The target is Igag_0005, a UPF0201 family protein from Thermoprotei, possibly represented here by just one domain.

Target sequence: MVYIRIEAEVKPTEDVSKVLRAIKNIIDSENIKIEDIGNEYKVIIVEETNINSLKKLYSLLRRQKILDSARNILLRHLKGNSVEFKLNKQAVYQGVISFVESDTESPLGAITILITSPKINLIIDWLTPRTSRGKPIWEIEPPSDA

Its site lies near the end of the chain: a strand from Trp138 to Ile140, the loops on either side, and a helix bearing Leu122 and Asp125. The starting minibinder, 74 residues long, pairs its fourth strand with that target strand and lays its first helix against the site.

Starting binder: DIKKIAKEMAEIFKDAGYKVKYTKKEENSLIMNFLDENDKVAYEGEVFKDEDGEYVGIARNVEKILKKEIVIEN

A model of the two together, with the target as the first chain:
């Protein structure tokens, strides 16, 4: 079973609809929660159990030809059955994948993605295959989850 | 070159808990099955030479076909 969680803080100076649009540039979902967390801050939480919800992320990684660097980042953050990575919020809003290591690397924070699966390594190999001469050397389909 | 890609794919699926079975070996292509814990084919794999002359692997998930058949029958 796969579990996908995406979180992004919405600072008081930000437009909630723009942060949500950024999240929807990487995940297809209707399971969206927006919670007040004090001091006019909000958090957007998106949860999914279908790996195909991340097809937009799959496509963006290939269009930008960043598969090798993305793979290294995902593998570095692999812990047990989970991988967690962070994206620059403003870049994602413009349809661009840019990895960050912490929320403080961006003035407005990051989009945090957590993926948990007993088949997490197949998911990593689906999202970020190894490449040769700018092309994936394999394309594998994601695992079936019950 | 073909053997290197096939070996990498085999290691990926072995690490994920699948058995690897080579079903057809030719000079410029190789076909594999990746079996689940019940010895059923879960993925069909192939390494072949593309239009640019580069060897490339694919693995198609055939478990979805089996799940659809079960749902349709009752």
């Amino acid at each position: 079973m796969v579990y996908i969680r995406i979180e992004a803080e919405v600072k008081p100076t930000e437009d909630v609809s723009k942060v949500l649009r950024a999240i929807k540039n990487i995940i297809d979902s209707e399971n969206i929660k927006i919670e007040d967390i004090g001091n006019e801050y909000k958090v957007i939480i998106v949860e999914e159990t279908n790996i195909n919800s991340l097809k937009k992320l799959y496509s963006l990684l290939r269009r930008q030809k960043i598969l090798d660097s993305a793979r290294n980042i995902l593998l570095r953050h692999l812990k047990g059955n989970s991988v967690e990575f962070k994206l620059n919020k403003q870049a994602v809003y413009q349809g661009v994948i840019s990895f960050v290591e912490s929320d403080t690397e961006s003035p407005l924070g990051a989009i945090t993605i957590l993926i948990t699966s007993p088949k997490i390594n197949l998911i990593i190999d689906w999202l970020t295959p190894r490449t040769s001469r700018g092309k994936p050397i394999w394309e594998i389909e994601p695992p079936s989850d019950a | 070159d073909i053997k290197k890609i096939a070996k990498e794919m085999a290691e990926i699926f072995k690490d994920a808990g699948y058995k690897v079975k080579y079903t057809k070996k030719e000079e410029n292509s190789l076909i594999m099955n990746f079996l689940d814990e019940n010895d059923k084919v879960a993925y069909e794999g192939e390494v072949f030479k593309d239009e640019d002359g580069e060897y490339v692997g694919i693995a198609r998930n055939v478990e979805k076909i089996l799940k659809k058949e079960i749902v349709i029958e009752n």

All structures and outcomes here come from a prediction model, and real binding may differ. Every change is in the binder, and each variant is built on the running best, initially the starting design.

Q: What's the likely effect of Val56Leu/Asn61Tyr?

A: A predicted loss in binding. Leu56, in the fourth strand, sits more snugly than valine against target Ile137 and Trp138. Farther along, Tyr61 loses asparagine's hydrogen bonds to target Ser144 and the Pro142 backbone, and binder Tyr43 lets go of the target backbone too. The added packing probably cannot repay those losses.

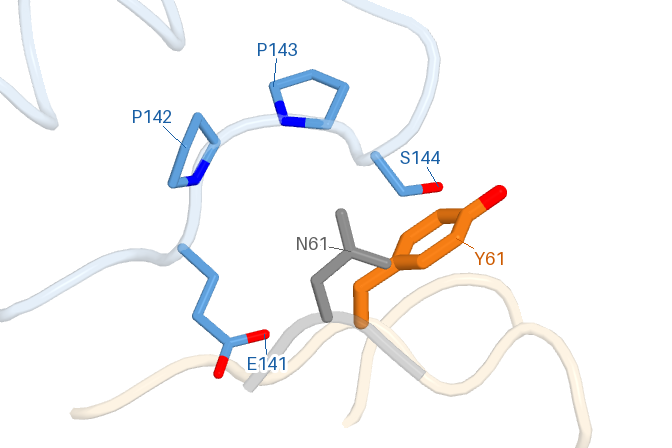
Asn61Tyr near target Glu141, Pro142 and Ser144, with the old side chain gray, the new one orange and target residues blue. Each close-up shows one of several predicted models, with close polar atoms joined by dashes; the text counts only contacts that most of the models share.

Q: Imagine a binder that differs from the running best only by Glu8Asp/Gly57Tyr. How would its affinity compare?

A: Predicted affinity is lower. Tyr57 keeps the strand pairing and adds contact with target Trp138 and Ile140. In the first helix, however, the shorter Asp8 loses the salt bridge to target Arg130 and the packing on Trp138. Either change could be responsible.

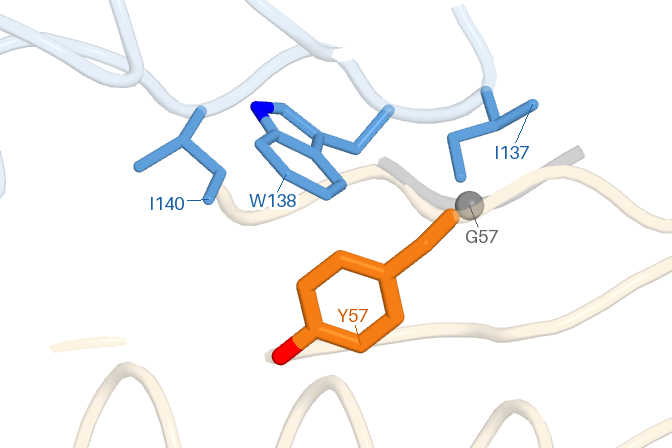
Gly57Tyr beside target Ile137, Trp138 and Ile140.

Q: Does Val56Ile/Lys64Asn reduce how well the binder holds on?

A: No, the modelled hold becomes firmer, and this becomes the running best. Ile56, like valine, only brushes target Pro136 to Trp138. In the second helix, Asn64 hydrogen-bonds to target Glu141 where lysine made glancing contacts, and binder Glu8 gains a hydrogen bond to target Trp138. These bonds may help, though neither change is tested alone.

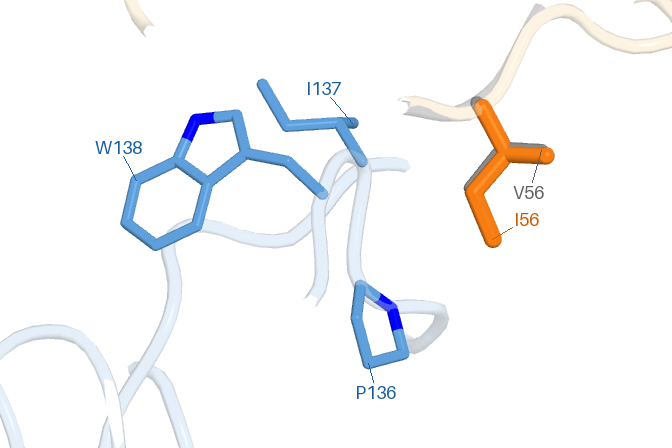
Val56Ile beside target Pro136, Ile137 and Trp138.

Q: Does the Asn61Asp/Asn64Ile variant retain less affinity than the running best?

A: Yes, far less, by prediction. Asp61 still bonds to the target backbone at Glu141 and now at Ser144, but loses Pro142. Asparagine's amide can donate a hydrogen bond to a backbone carbonyl, which a charged aspartate cannot. Ile64 also gives up the bond to target Glu141, so both changes plausibly hurt.

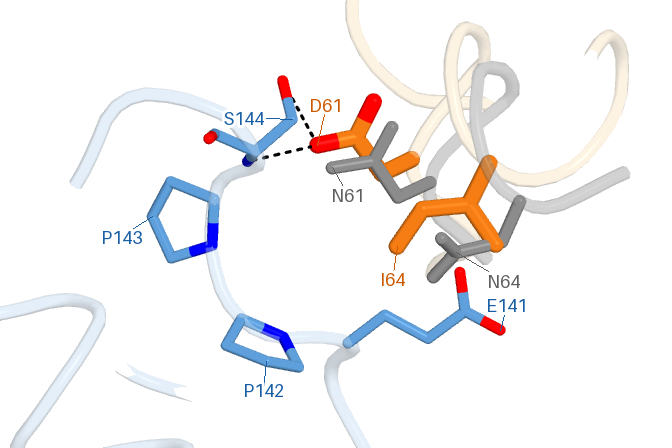
Asn61Asp/Asn64Ile near target Glu141 to Ser144.

Q: What should we expect from Asp50Leu/Ile58Ala?

A: Weaker predicted binding. Asp50, in the third strand, forms a salt bridge with target Lys135, and leucine offers nothing in its place. Position 58 hardly meets target Glu139 either way, though shrinking it might loosen the binder's own structure.

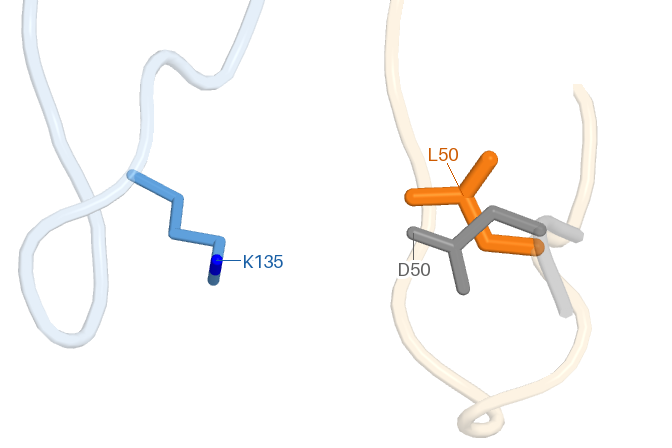
Asp50Leu near target Lys135.

Q: Suppose the only difference is Ile31Ser/Phe48Val. How would affinity compare?

A: It is predicted to be higher, and these changes are carried forward into the new running best. Neither position, in the second and third strands, has lasting contact with the target before or after. Binder Ile56 settles onto target Trp138, while binder Met9 leaves it and Glu8 loses its hydrogen bond there. The contacts do not really explain the gain.

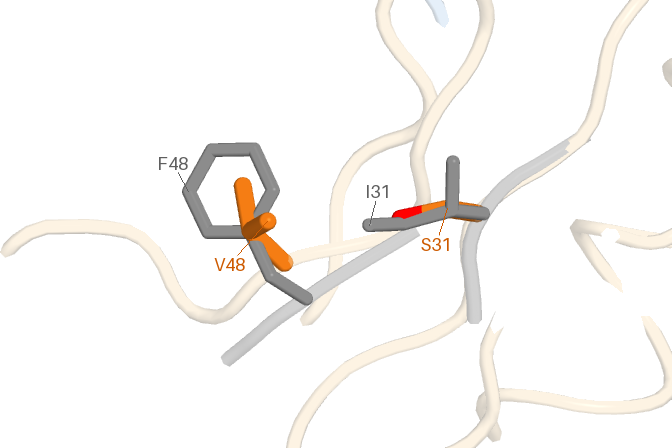
Ile31Ser/Phe48Val, with no target residue near enough to draw.

Q: Does Ile56Val/Ala59Glu loosen the binder's grip?

A: Yes, the predicted grip is far weaker, and the model finds no reliable bound arrangement. In the running best, Ile56 rests on target Trp138, and Ala59 touches target Ile140 while pairing with the target strand. A charge may be unwelcome at that nonpolar spot, but without a trustworthy structure this remains a guess.

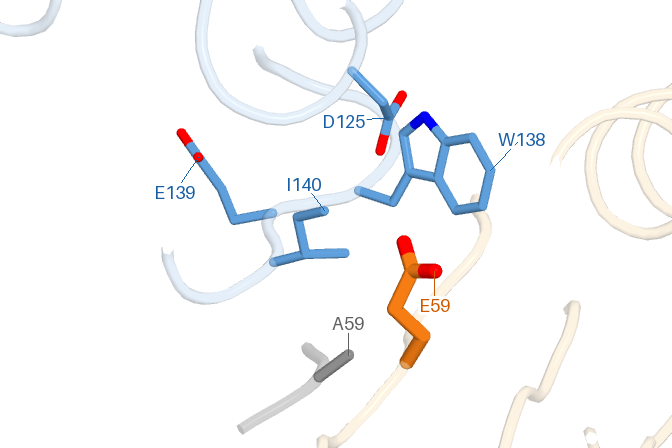
Ala59Glu among target Asp125, Trp138, Glu139 and Ile140.

Q: Does the Asn28Asp/Asn64Glu variant keep less affinity?

A: No, predicted affinity is about the same, and the running best stands. Loop position 28 stays clear of the target. Glu64 loses the hydrogen bond to target Glu141 and only grazes the surface, which suggests that this bond is dispensable.

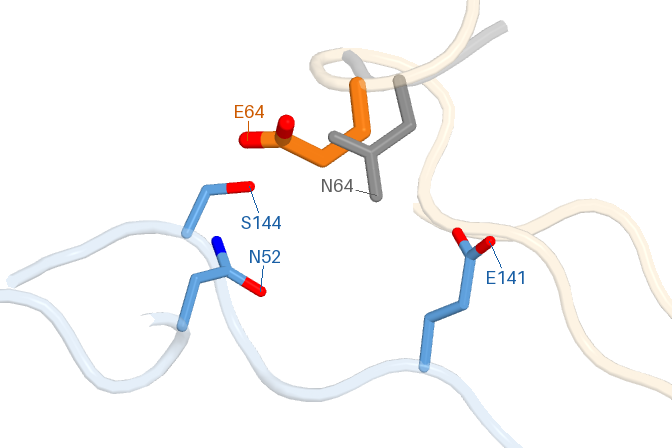
Asn64Glu near target Asn52, Glu141 and Ser144.

Q: What's the likely result of Tyr43Trp/Ile56Met?

A: A large predicted loss. Tyr43, in the third strand, hydrogen-bonds to the backbone of target Glu141 and Pro142. Tryptophan still packs nearby but lacks the hydroxyl and loses those bonds, and binder Asn61 and Glu63 lose bonds to the same loop. Met56, meanwhile, shifts from target Trp138 to Glu139. Both regions are disturbed, so either could account for the drop.

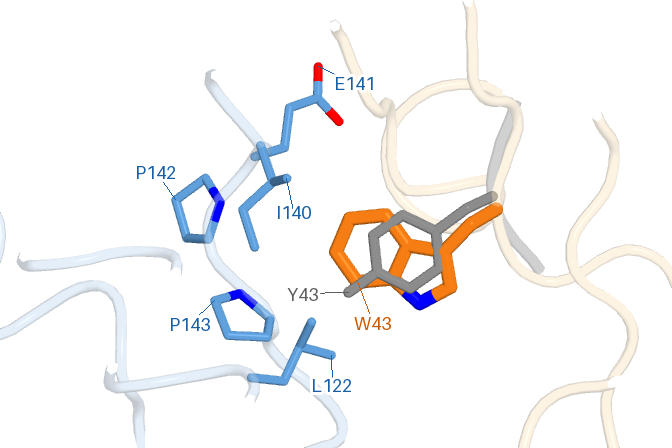
Tyr43Trp beside target Leu122 and Ile140 to Pro143.

Q: Picture the running best with just Ala16Lys/Ile56Val. Where would its affinity fall?

A: Far lower, as modelled. Lys16, in the first helix, reaches target Asn121 and Leu122, but binder Ile12 loses contact with target Asp125, and binder Tyr18 with target Lys119. Val56 only skims target Trp138. A long side chain may crowd the helix contact, although both returns to valine have now accompanied large losses.

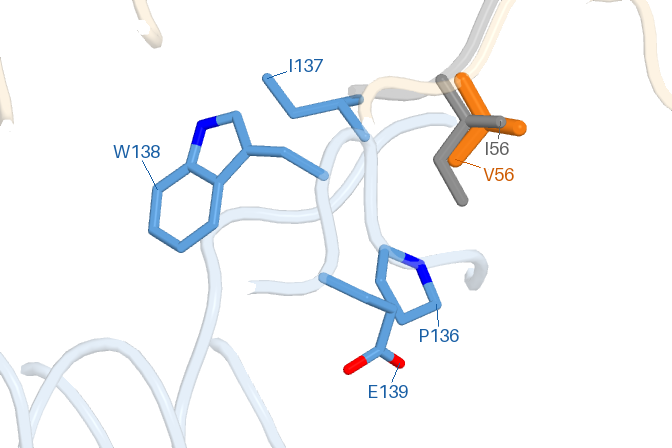
Ile56Val beside target Pro136 to Glu139.

Q: Is the hold reduced by Ile5Ser/Arg60Lys?

A: No, the predicted hold is essentially unaffected, and the running best stays. Position 5, in the first helix, has only slight contact with target Ile137 either way. Lys60, in the fourth strand, lies against target Glu141 as arginine does, so little changes at the interface.

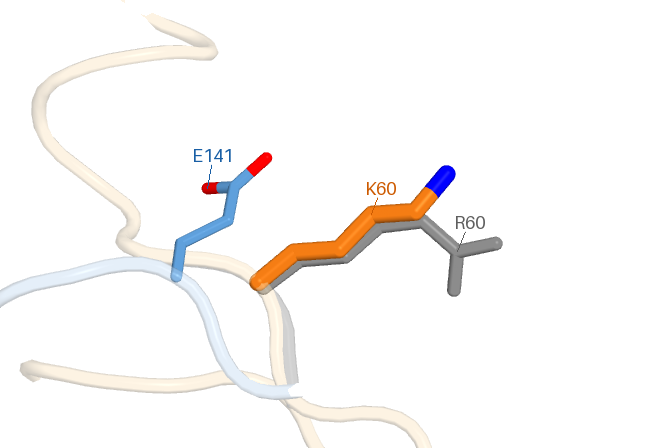
Arg60Lys beside target Glu141.

Q: Does the Glu8Thr/Ile58Leu variant give up any affinity?

A: Not noticeably, by prediction, and it is not carried forward. Thr8 loses the salt bridge to target Arg130 but still leans on Trp138, so the bridge appears optional. Leu58 preserves isoleucine's bulk and its faint contact with target Glu139.

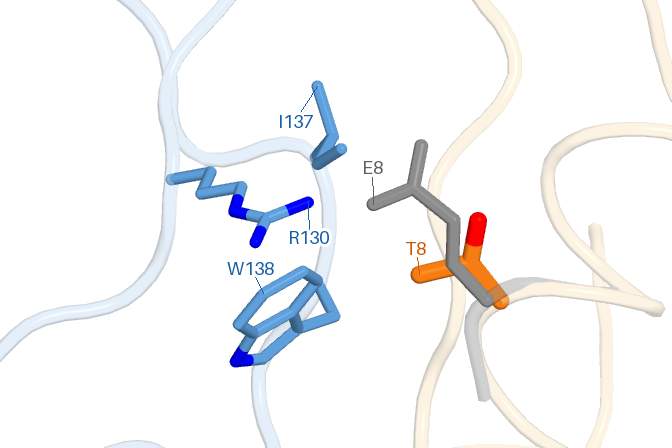
Glu8Thr near target Arg130, Ile137 and Trp138.

Q: What is Tyr43Phe/Ile56His likely to do?

A: Weaken predicted binding. Without the hydroxyl, Phe43 cannot bond to the target backbone, and its packing moves from target Leu122 and Glu141 to Pro142 and Pro143. His56 comes away from target Trp138. This echoes the tryptophan variant, though again position 56 changes too.

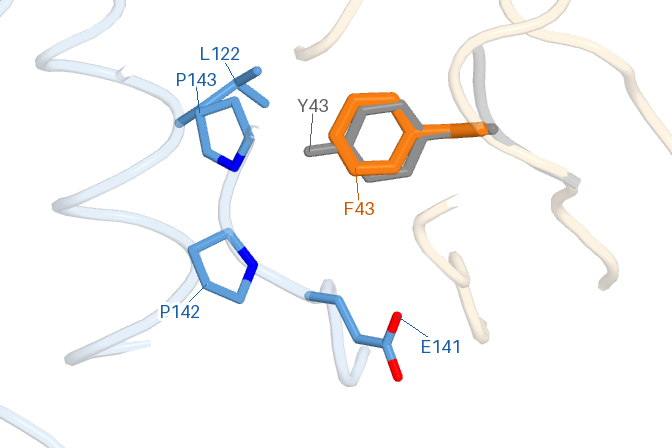
Tyr43Phe near target Leu122 and Glu141 to Pro143.

Q: Take a binder differing only by Ile12Lys/Asn61Asp. How would its affinity compare?

A: It is computed to be far lower. Lys12, in the first helix, keeps isoleucine's contacts with target Asp125 and Trp138 and adds a salt bridge to Asp125, but it also approaches the positive target Arg71. Asp61 again loses the target Pro142 backbone, and binder Tyr43 loses its backbone bonds. The new salt bridge seems unable to offset the repulsion and the disrupted loop contacts.

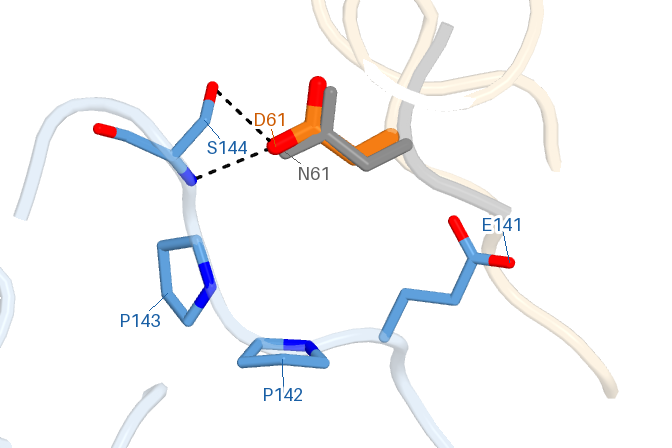
Asn61Asp near target Glu141 to Ser144.

Q: Does Ile58Ser/Arg60Asn make the binder hold less well?

A: Yes, the modelled hold is reduced. Asn60 largely withdraws from target Glu141, and binder Ile56 loses its packing on target Trp138. Ser58, like isoleucine, scarcely meets target Glu139. Since alanine there also accompanies a loss and leucine does not, bulk at 58 may support the binder's strand.

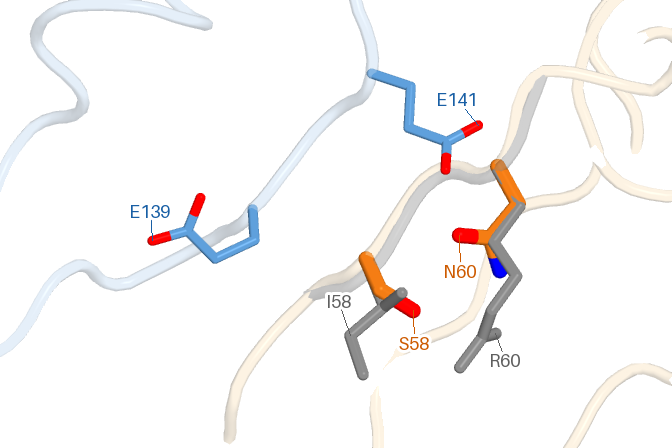
Arg60Asn/Ile58Ser near target Glu139 and Glu141.

Q: Does the Phe13Tyr/Asn61Ser variant retain less affinity?

A: Yes, it is predicted to retain less. In the first helix, Tyr13 keeps phenylalanine's contact with target Leu122 but loses Ile140, perhaps because a hydroxyl suits that nonpolar patch poorly. The short Ser61 keeps only the backbone bond to target Glu141, and binder Tyr43 loses its hold on that residue.

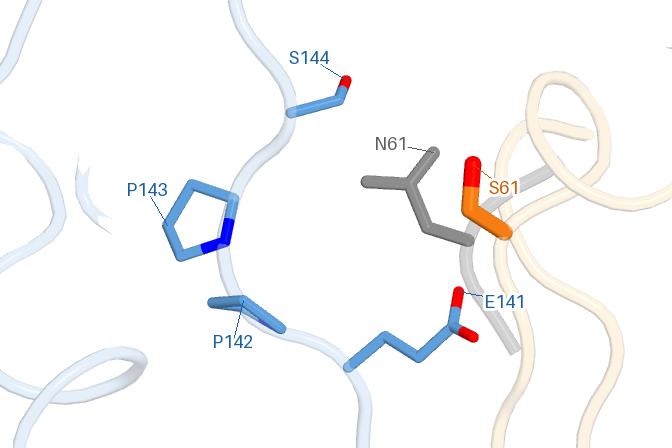
Asn61Ser near target Glu141 to Ser144.

Q: What's the likely effect of Glu8Asp/Glu63Trp?

A: A drop in predicted binding. This time Asp8 keeps the salt bridge to target Arg130, yet it again leaves Trp138. Set beside threonine, this suggests that the packing matters more than the charge. Trp63, in the second helix, swaps a hydrogen bond to target Ser144 for simple contact, which may also cost something.

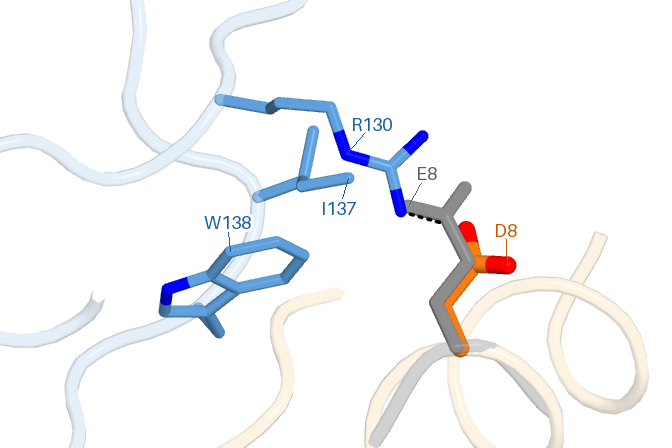
Glu8Asp near target Arg130, Ile137 and Trp138.

Q: Imagine changing only Ile5Phe/Ile12Gln. What happens to affinity?

A: It falls sharply in the prediction. Phe5 gains packing on target Ile137, and Gln12 hydrogen-bonds to target Asp125 while still touching Trp138. However, binder Asp50 loses its salt bridge to target Lys135, and binder Ile56 slips off Trp138. As with lysine, a polar group at 12 may be a poor substitute for isoleucine, though the bulky Phe5 could share the blame.

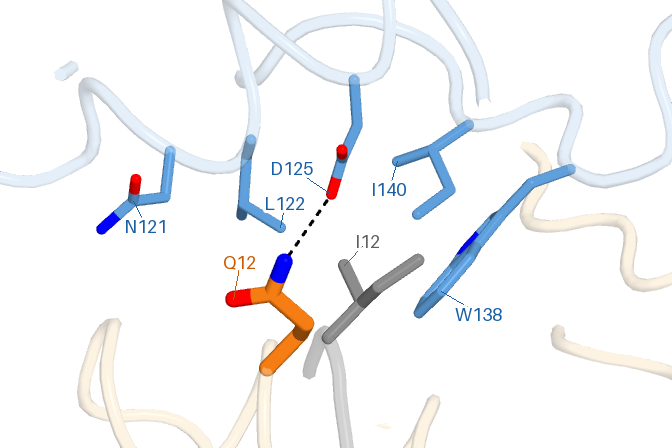
Ile12Gln among target Asn121, Leu122, Asp125, Trp138 and Ile140.

Q: Does Ala59Met/Arg60Ser weaken the hold?

A: No, the predicted hold is about the same, and the running best is kept. Met59 preserves the strand pairing and touches target Trp138 as well as Ile140, while Ser60 mostly leaves target Glu141 and binder Ile56 leaves Trp138. Gains and losses may cancel. Position 59 evidently has room, so charge seems likelier than size to explain any harm from glutamate there.

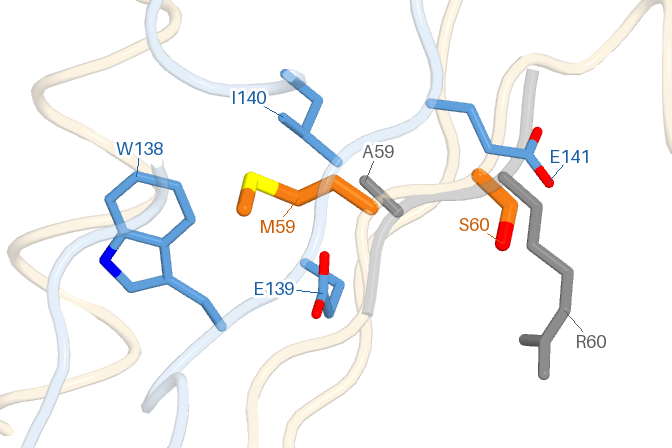
Ala59Met/Arg60Ser beside target Trp138 to Glu141.

The best design overall combines Val56Ile/Lys64Asn with Ile31Ser/Phe48Val. Its predicted binding is far better than the starting design's, and its interface is modelled with confidence.

Final binder: DIKKIAKEMAEIFKDAGYKVKYTKKEENSLSMNFLDENDKVAYEGEVVKDEDGEYIGIARNVENILKKEIVIEN

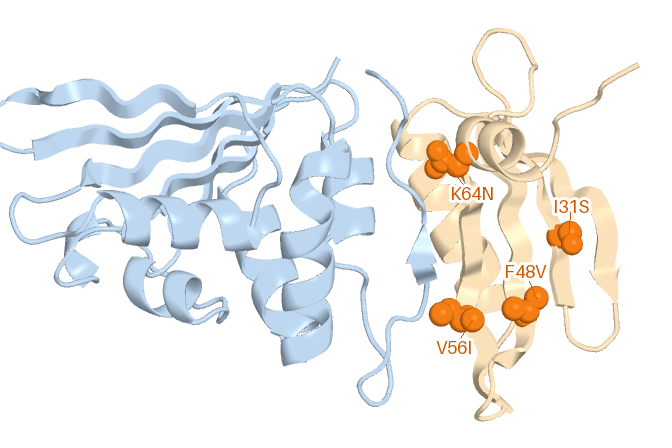
The final complex, with the target pale blue, the binder pale orange and side chains that differ from the start as orange spheres.

So what does this target want? Because the changes come in pairs, the lessons for single positions are inferences. The predictions favor a binder strand whose backbone, at Gly57 and Ala59, pairs with target Ile137, Glu139 and Glu141. They favor nonpolar cover for target Leu122, Trp138 and Ile140, supplied by binder Ile12, Phe13, Ile56 and alanine or methionine at 59. Position 8 does best with a side chain that touches target Trp138, such as glutamate or threonine.

At the target loop from Glu141 to Ser144, the predictions favor well-placed hydrogen-bond donors, namely the hydroxyl of binder Tyr43 and the amide of binder Asn61. Every variant replacing either fares worse. Binder Glu63 bonding to target Ser144 and binder Asp50 pairing with target Lys135 also look worth keeping, as does a bulky aliphatic residue at 58. Binder positions 28, 60 and 64 allow some latitude, and the smaller Ser31 and Val48 are favored together despite lying away from the target.

The predictions discourage polar or charged residues at binder position 12, glutamate at 59, lysine at 16, aspartate at 8 and small residues at 58. Above all, they discourage trading the existing hydrogen bonds and nonpolar fit for extra bulk or a new salt bridge.